Client: Which surface of the target does this antibody Fv cover?

Consultant: It lies across strands, a helix and adjoining loops of ThiS, a thiamine biosynthesis protein from a Rhodospirillaceae bacterium. Every structure and effect here is computed, not measured.

Client: The target sequence is: MSSEKTILLRINGKAGEYVACDLLALVAEYGLDPTRRGLACALNDEVVPHEAWRQTPVKHGDKVEIVRPLAGG

The starting Fv is: VH: QVQLVQSGAEVKKPGSSVKVSCKASGGTSDVIDIIWVRQAPGQGLEWMGRINLFIGIINYAQKFQGRVTITADKSTTTAYMELSSLRSEDTAVYYCARRRGDEYARVISDWGQGTLVTVSS VL: DIQMTQSPSTLSASVGDRVTITCRASQSIKDNLAWYQQKPGKAPKLLIYKASDLESGVPSRFSGSGSGTEFTLTISSLQPDDFATYYCQQYLLVRLTFGQGTKLEIK

Predicted structure:
Amino acid sequence: MSSEKTILLRINGKAGEYVACDLLALVAEYGLDPTRRGLACALNDEVVPHEAWRQTPVKHGDKVEIVRPLAGG
Amino acid sequence: QVQLVQSGAEVKKPGSSVKVSCKASGGTSDVIDIIWVRQAPGQGLEWMGRINLFIGIINYAQKFQGRVTITADKSTTTAYMELSSLRSEDTAVYYCARRRGDEYARVISDWGQGTLVTVSS
Amino acid sequence: DIQMTQSPSTLSASVGDRVTITCRASQSIKDNLAWYQQKPGKAPKLLIYKASDLESGVPSRFSGSGSGTEFTLTISSLQPDDFATYYCQQYLLVRLTFGQGTKLEIK
């Protein structure tokens, strides 16, 4: 059975509908490989370290920033 | 760059099931979703559902809920679509496809060659 | 779910003509609209995304416009290669939907 539940939130300033309960799932549903090195996320203006993504819930109205720092940086 | 290769055409009897495979190659680390779309002869495109290969989230079109099962093998970057209780109106070309990576734009950038499924009584 | 309605269903035109195809969404999709071209026996090909952004390799005679609920695809001067069926598609929601298609035929 597939899930019909979706949430509305913003990623990089763009509002959208997503099927995700945590930040790890959200990165994958955004269309990025969540295991890619160098990805950084902030939830509601607070940086979330990669190891905490799976344990970090997301909800309606959240603001998420997903960025790729430059290599070597 | 990414190539999606589907299993061959099938002829099925009403009431049976069909399982179509879709294997991605070339740049497969960028294949996040596999999407299934069908097209009956002379008809338009119908989205059937999709699977996210990394986290296993699956969504089905309401029309196909209960008859379609989408699965995947992430290790081979292969998705499968199984449609059960086939009827003559299920005669169609079944496409798999992928969206572009790197942003949440569910635009379909690469399509498989299509698999013709013919359901004849 | 969001219904997508294209018009016209069939359009006859000659090489060199300017043609416009319209697509209406049952609710606002902002700019989350794509256009595809499909020739007989072939998979669809992405032309335009984000309502107006041209996909790489697509000729500049194709353009898209619109936002919200009303969208257009324009071909400024038809070429023989452009006779095909065109589909719009919304991608605001997880459940994707296509318009019913517009067949562009040679007059």
């Amino acid at each position: 059975m597939s899930s019909e539940k979706t949430i509305l939130l913003r990623i990089n300033g763009k509002a959208g509908e997503y099927v995700a309960c945590d930040l790890l799932a959200l990165v994958a549903e955004y269309g990025l490989d969540p295991t890619r090195r160098g990805l950084a996320c902030a939830l509601n203006d607070e940086v979330v370290p990669h190891e905490a993504w799976r344990q970090t819930p997301v909800k309606h109205g959240d603001k998420v920033e997903i960025v790729r720092p430059l290599a070597g940086g | 760059q990414v190539q999606l290769v589907q299993s061959g055409a099938e002829v099925k009897k009403p009431g049976s099931s069909v399982k179509v495979s879709c294997k991605a190659s070339g740049g497969t680390s960028d294949v996040i979703d596999i999407i299934w779309v069908r097209q009956a002869p002379g008809q338009g495109l119908e989205w059937m559902g999709r699977i996210n290969l990394f986290i296993g989230i699956i969504n089905y079109a309401q029309k196909f809920q209960g008859r379609v099962t989408i699965t995947a093998d992430k290790s081979t970057t292969t998705a499968y679509m199984e449609l059960s209780s086939l009827r003559s109106e299920d005669t169609a070309v079944y496409y798999c496809a992928r969206r572009r990576g790197d942003e949440y734009a569910r635009v379909i950038s690469d399509w498989g060659q299509g698999t013709l499924v013919t359901v004849s009584s | 779910d969001i219904q997508m309605t294209q018009s016209p269903s069939t359009l006859s035109a000659s090489v060199g003509d300017r043609v416009t195809i319209t697509c209406r969404a049952s609710q606002s999709i902002k700019d989350n609209l794509a256009w595809y071209q499909q020739k007989p026996g072939k998979a669809p090909k992405l032309l335009i995304y984000k309502a107006s952004d041209l996909e790489s390799g697509v000729p500049s005679r194709f353009s898209g416009s619109g936002s919200g609920t009303e969208f257009t695809l324009t071909i400024s001067s038809l070429q023989p290669d452009d006779f095909a069926t065109y589909y719009c598609q919304q991608y605001l929601l997880v459940r994707l939907t296509f318009g019913q298609g517009t067949k562009l035929e040679i007059k």

Consultant: Numbering is sequential along each chain. H: and L: mark the heavy and light chains; target residues have no prefix.

Client: What does H:E103G/H:A105E do?

Consultant: The modelled interface improves, making this variant the incumbent, the design that later changes build on. H:Ala105 has no stable partner, whereas H:Glu105 forms a salt bridge with Lys14. That charge pairing plausibly helps, though the changes come together. H:103 only grazes Tyr30 either way.

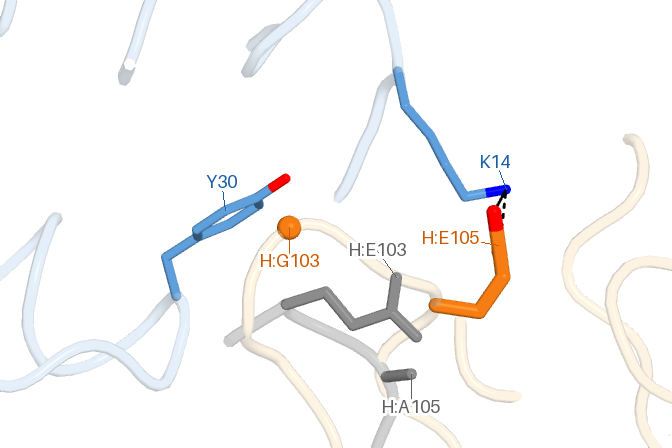
H:E103G/H:A105E near Lys14 and Tyr30, with old side chains gray, new ones orange and target residues blue. Dashes in these pictures mark polar contacts in a single prediction; the text follows the consensus of the predictions, so the two can differ.

Client: And H:N59S/H:G101Y?

Consultant: Predicted binding is about level, so the incumbent stays. Serine keeps H:Asn59's hydrogen bond to Glu4. H:Tyr101 rests against Gly31 and Leu32, where glycine hardly reaches, without evident net benefit.

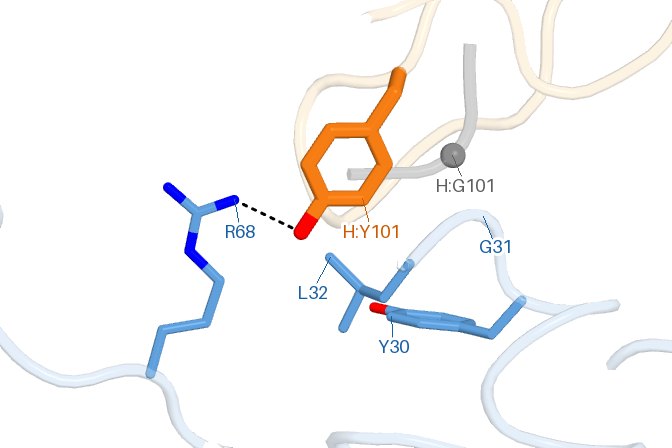
H:G101Y beside Tyr30, Gly31 and Leu32.

Client: What about H:V31I/H:G101Y/L:R95Y?

Consultant: It is a far poorer predicted binder, with no reliable placement. H:Val31 has no regular contact and H:G101Y is tolerated in the previous variant, so suspicion falls on losing L:Arg95's salt bridge to Glu4.

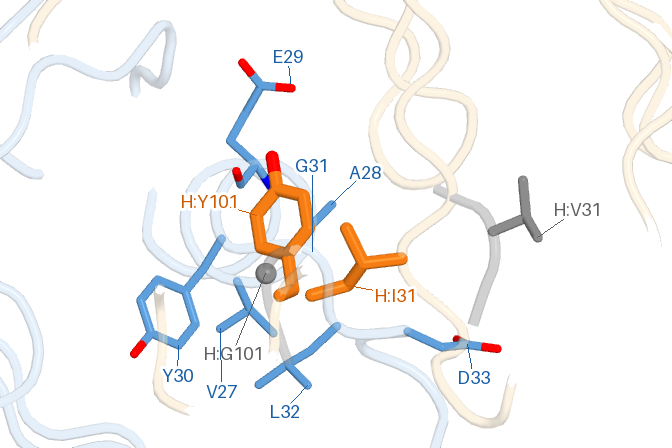
H:V31I/H:G101Y laid onto the earlier pose, near Val27 through Asp33.

Client: How does H:S29Y/H:I32K fare?

Consultant: The modelled interaction gets weaker. H:29 loses its faint touch on Arg36, while H:Lys32 meets Gly31, which isoleucine does not steadily do here. The binder shifts and the H:Glu105 bridge to Lys14 breaks, a possible cause.

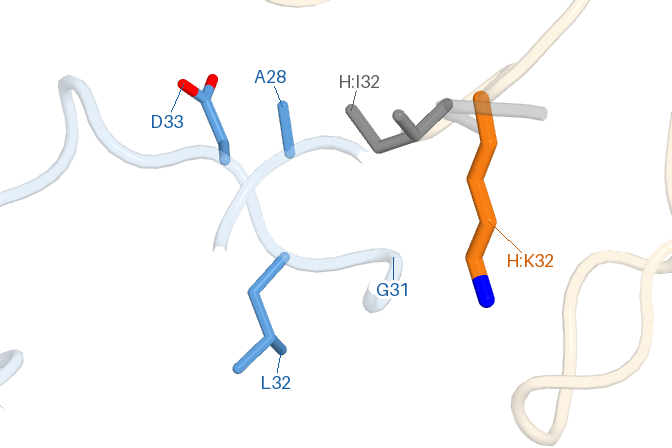
H:I32K near Ala28, Gly31 and Asp33.

Client: And H:R50P/L:L92Y?

Consultant: The modelled interface deteriorates sharply, leaving no trustworthy pose. In the incumbent, H:Arg50 pairs with Glu29 and L:Leu92 bonds backbone to backbone with Glu17. Proline removes the charge and may distort its strand; tyrosine may also be too bulky.

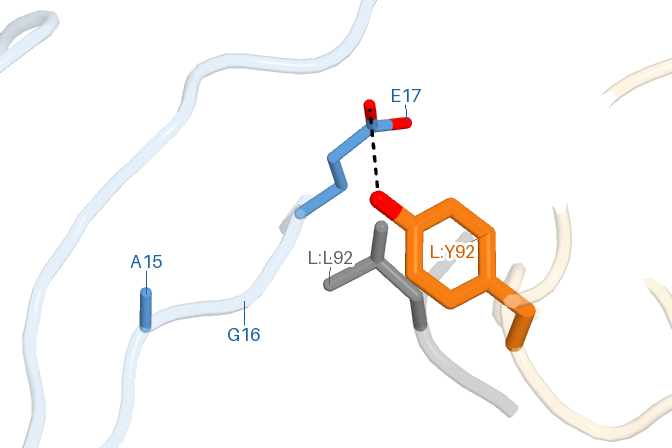
L:L92Y beside Ala15, Gly16 and Glu17.

Client: What happens with H:S29L/H:E105S?

Consultant: This variant is a poorer predicted binder. H:29 gives up only a marginal Arg36 contact, but short, neutral H:Ser105 cannot bridge to Lys14, and L:Asn32 loses its bond to that lysine too. This suggests the glutamate matters.

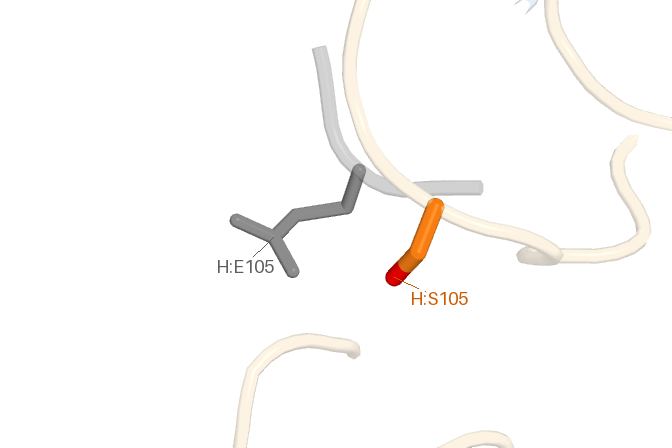
H:E105S, with the old binder laid onto the new pose.

Client: L:V94P/L:R95S?

Consultant: The modelled interaction gets much weaker, and the placement becomes uncertain. L:Val94 lies along Glu17 to Val19, its backbone bonded to Glu17. Proline lacks an amide hydrogen and could disrupt that fit, while serine cannot replace L:Arg95's charge at Glu4.

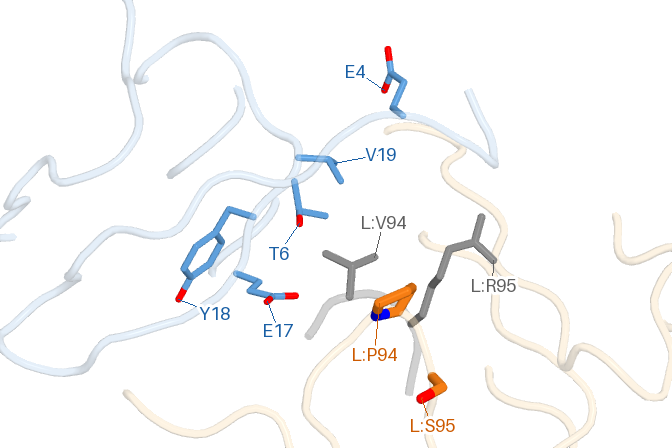
L:V94P/L:R95S near Glu4, Glu17 and Val19.

Client: What of H:I55M/H:N59E/H:D102E?

Consultant: The modelled interface deteriorates. H:Met55 trades Ala28 for Leu24, and H:Glu59 loses the bond to Glu4, perhaps through charge repulsion. H:Glu102 gains a salt bridge to Arg68, but the binder moves and H:Arg106 releases Glu17 and Tyr18.

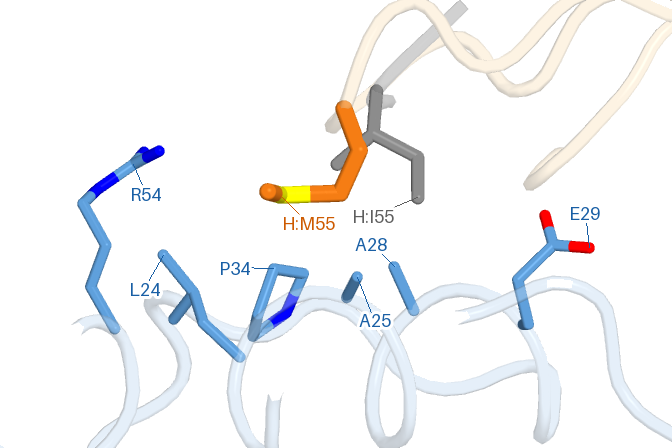
H:I55M near Leu24, Ala25 and Ala28.

Client: And H:S29W/H:G101S?

Consultant: The modelled interaction is essentially unchanged, and neither change is kept. Tryptophan merely brushes Arg36, as serine does, and H:Ser101 sits more fully against Gly31 than glycine. Both sites seem tolerant.

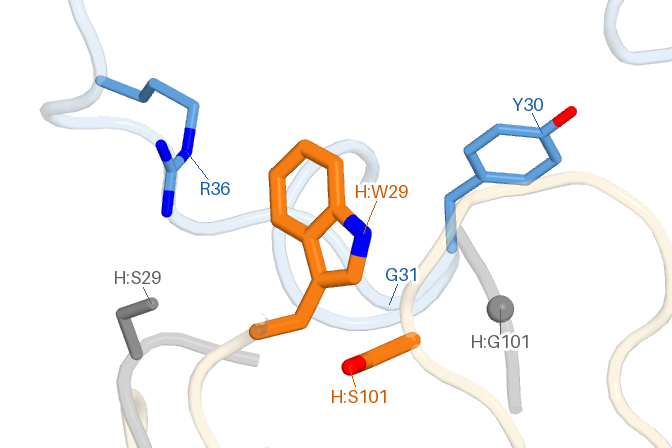
H:S29W/H:G101S with Tyr30, Gly31 and Arg36.

Client: How about H:G101Y/H:Y104G/L:K30Y?

Consultant: It is a better predicted binder and becomes the incumbent. H:Tyr101 covers Tyr30 and Gly31, and H:104 goes from skimming Tyr30 to bonding it through the backbone, perhaps aided by glycine's flexibility. L:Tyr30 meets Ala15 and removes a positive charge near Arg10. No single change can take the credit.

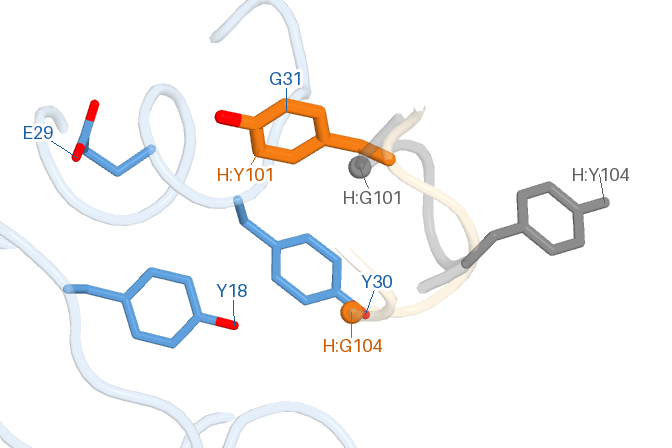
H:G101Y/H:Y104G near Tyr18, Tyr30 and Gly31.

Client: What does L:Y91A/L:L92H do?

Consultant: The modelled interface deteriorates greatly. L:91 loses a slight touch on Lys14, and L:His92 loses leucine's Ala15 contact and backbone bond to Glu17. Heavy-chain contacts with Tyr30 also go, so the original pair may support the neighbouring loop.

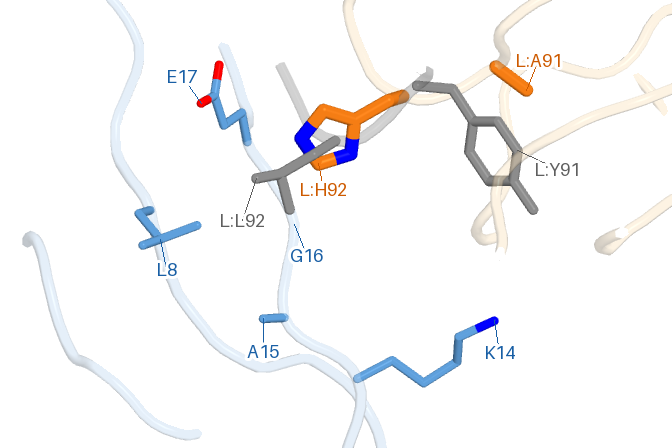
L:Y91A/L:L92H near Lys14, Ala15 and Glu17.

Client: And H:E105S/L:N32D?

Consultant: Here the modelled interaction gets weaker. The Lys14 salt bridge moves from H:105 to L:Asp32, replacing asparagine's hydrogen bond, while L:Leu92 loses Ala15 and Glu17. Apparently it matters where the acid sits.

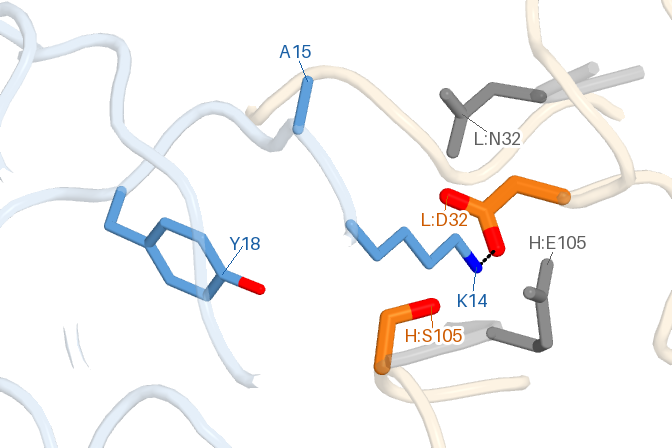
H:E105S/L:N32D around Lys14, Ala15 and Tyr18.

Client: H:G56Y/H:R106G?

Consultant: That gives a much poorer predicted binder. H:56 has no lasting contact either way. Removing H:Arg106's long side chain costs its bond to the Glu17 backbone and its packing against Tyr18, probably the main damage.

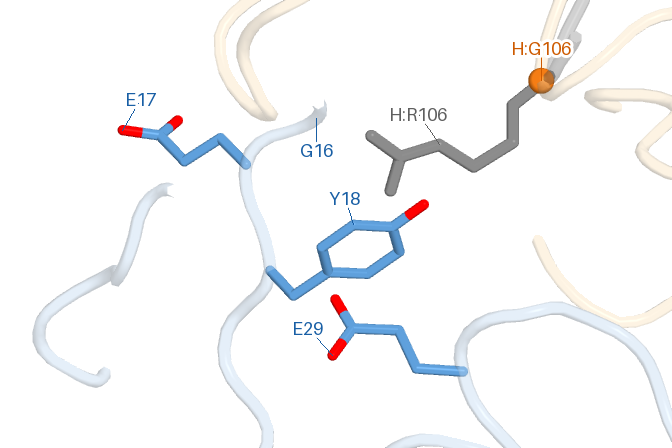
H:R106G near Glu17, Tyr18 and Glu29.

Client: What about H:R50K/L:Y91I?

Consultant: The modelled interaction gets far weaker, with no dependable pose to inspect. Lysine keeps the charge but may not reproduce arginine's geometry at Glu29. L:Tyr91 hardly meets Lys14, yet its ring could be structural. Either change may be responsible.

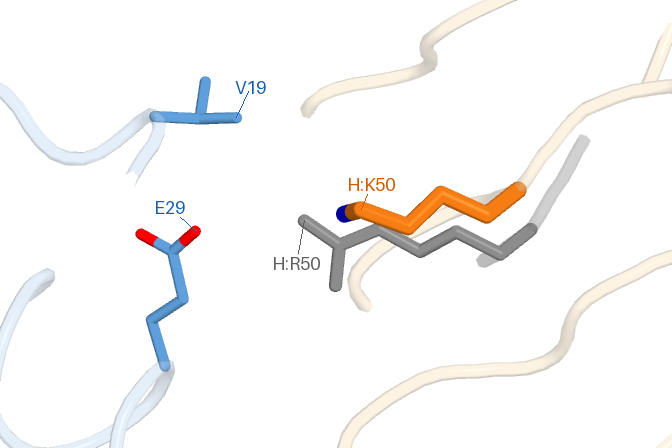
H:R50K beside Val19 and Glu29.

Client: And H:F54I/H:G104L?

Consultant: The modelled interface deteriorates. H:54 moves from Asp33 to Ala28 and Pro34. H:Leu104 loses the backbone bond to Tyr30, but H:Gly103 picks one up, so the contacts leave the decline unexplained.

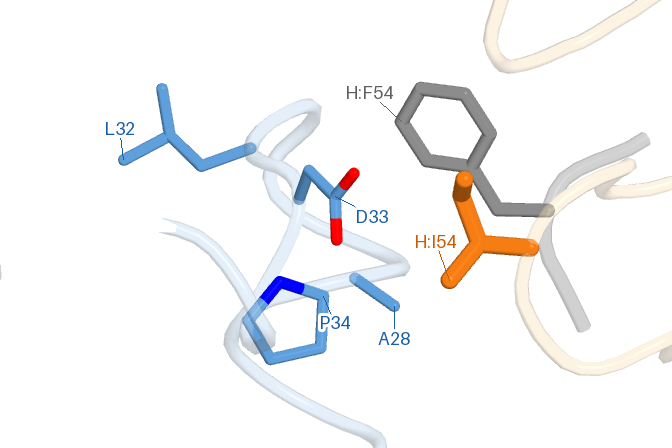
H:F54I near Ala28, Asp33 and Pro34.

Client: How does L:N32Y/L:Y91D fare?

Consultant: It is a far poorer predicted binder and cannot be placed reliably. Both original residues face Lys14, L:Asn32 with a hydrogen bond. A large ring there, or a charge replacing L:Tyr91, could disturb the local packing.

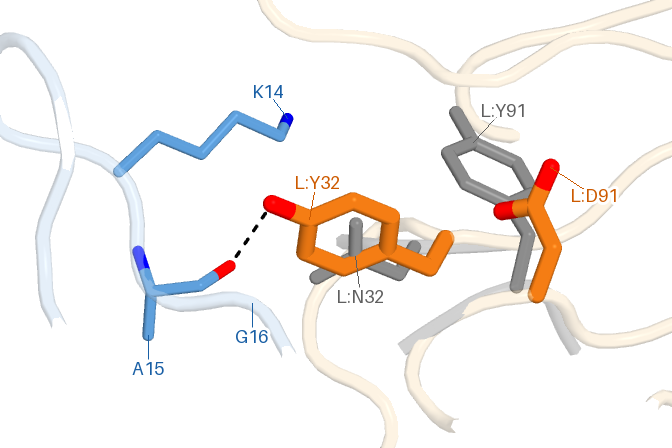
L:N32Y/L:Y91D beside Lys14, Ala15 and Gly16.

Client: What happens with H:F54L/H:N59S?

Consultant: The modelled interaction gets stronger, giving a new incumbent. H:Leu54 rests on Ala28 instead of Asp33, plausibly a better partner for a nonpolar side chain. H:Asn59 by now only brushes Val19, and serine restores the Glu4 bond. In the earlier H:N59S variant that bond already exists, which may explain the difference.

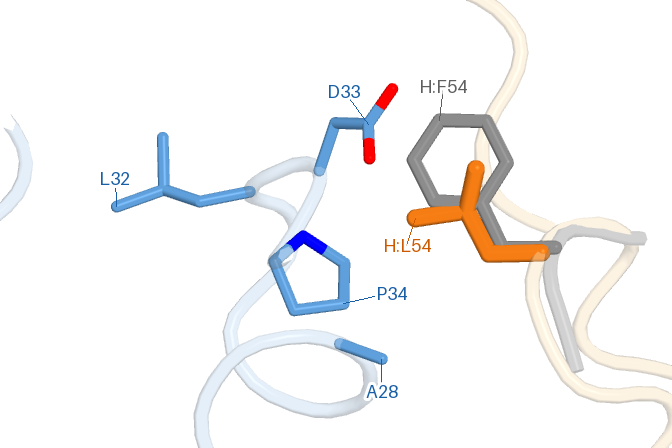
H:F54L near Ala28, Leu32 and Asp33.

Client: And H:R50Q/H:L54V/H:S59F?

Consultant: This one is a poorer predicted binder. H:Val54 keeps Ala28, but neutral H:Gln50 loses the Glu29 bridge, and H:Phe59 exchanges the Glu4 bond for contact with Thr6 and Val19. H:Asn52 also releases Ala28 and Glu29. The new packing seemingly cannot replace this polar network.

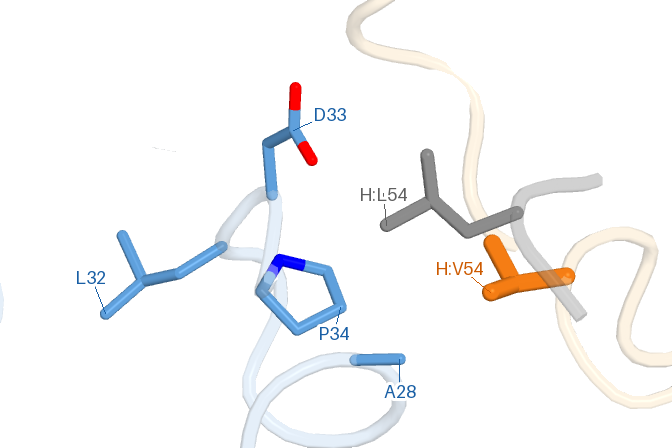
H:L54V near Ala28, Leu32 and Pro34.

Client: Which design comes out best overall?

Consultant: The one carrying H:F54L/H:N59S/H:G101Y/H:E103G/H:Y104G/H:A105E/L:K30Y. It is a far better predicted binder than the start, with a confidently modelled interface.

Its sequence is: VH: QVQLVQSGAEVKKPGSSVKVSCKASGGTSDVIDIIWVRQAPGQGLEWMGRINLLIGIISYAQKFQGRVTITADKSTTTAYMELSSLRSEDTAVYYCARRRYDGGERVISDWGQGTLVTVSS VL: DIQMTQSPSTLSASVGDRVTITCRASQSIYDNLAWYQQKPGKAPKLLIYKASDLESGVPSRFSGSGSGTEFTLTISSLQPDDFATYYCQQYLLVRLTFGQGTKLEIK

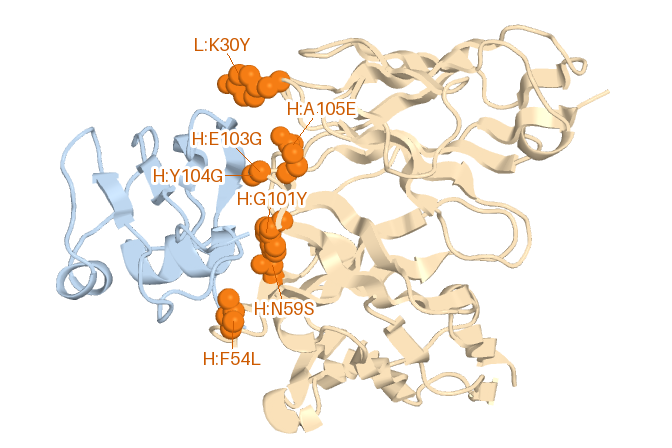
The final complex, with the target pale blue, the binder pale orange and side chains that differ from the start as orange spheres.

Client: So what does this target want from a binder?

Consultant: At the helix, the predictions favor H:Arg50 and H:Asn52 as charged and polar partners for Glu29, with aliphatic H:Leu54, H:Ile55 and H:Ile57 covering Ala28, Ala25 and Val19. Along the strand, they favor nonpolar L:Leu92 and L:Val94 with their backbones bonded to Glu17, and H:Arg106 reaching Glu17 and Tyr18. Lys14 takes acidic and polar partners: H:Glu105, L:Asp31 and L:Asn32.

Around that core they favor tyrosines at H:101 and L:30, glycines at H:103 and H:104, and a small hydrogen-bonding residue at H:59, though these arrive in combinations. They argue against replacing H:Arg50, H:Arg106, L:Tyr91 or L:Arg95, removing the charge at H:105, or putting proline or aromatic rings where the light chain bonds to Glu17.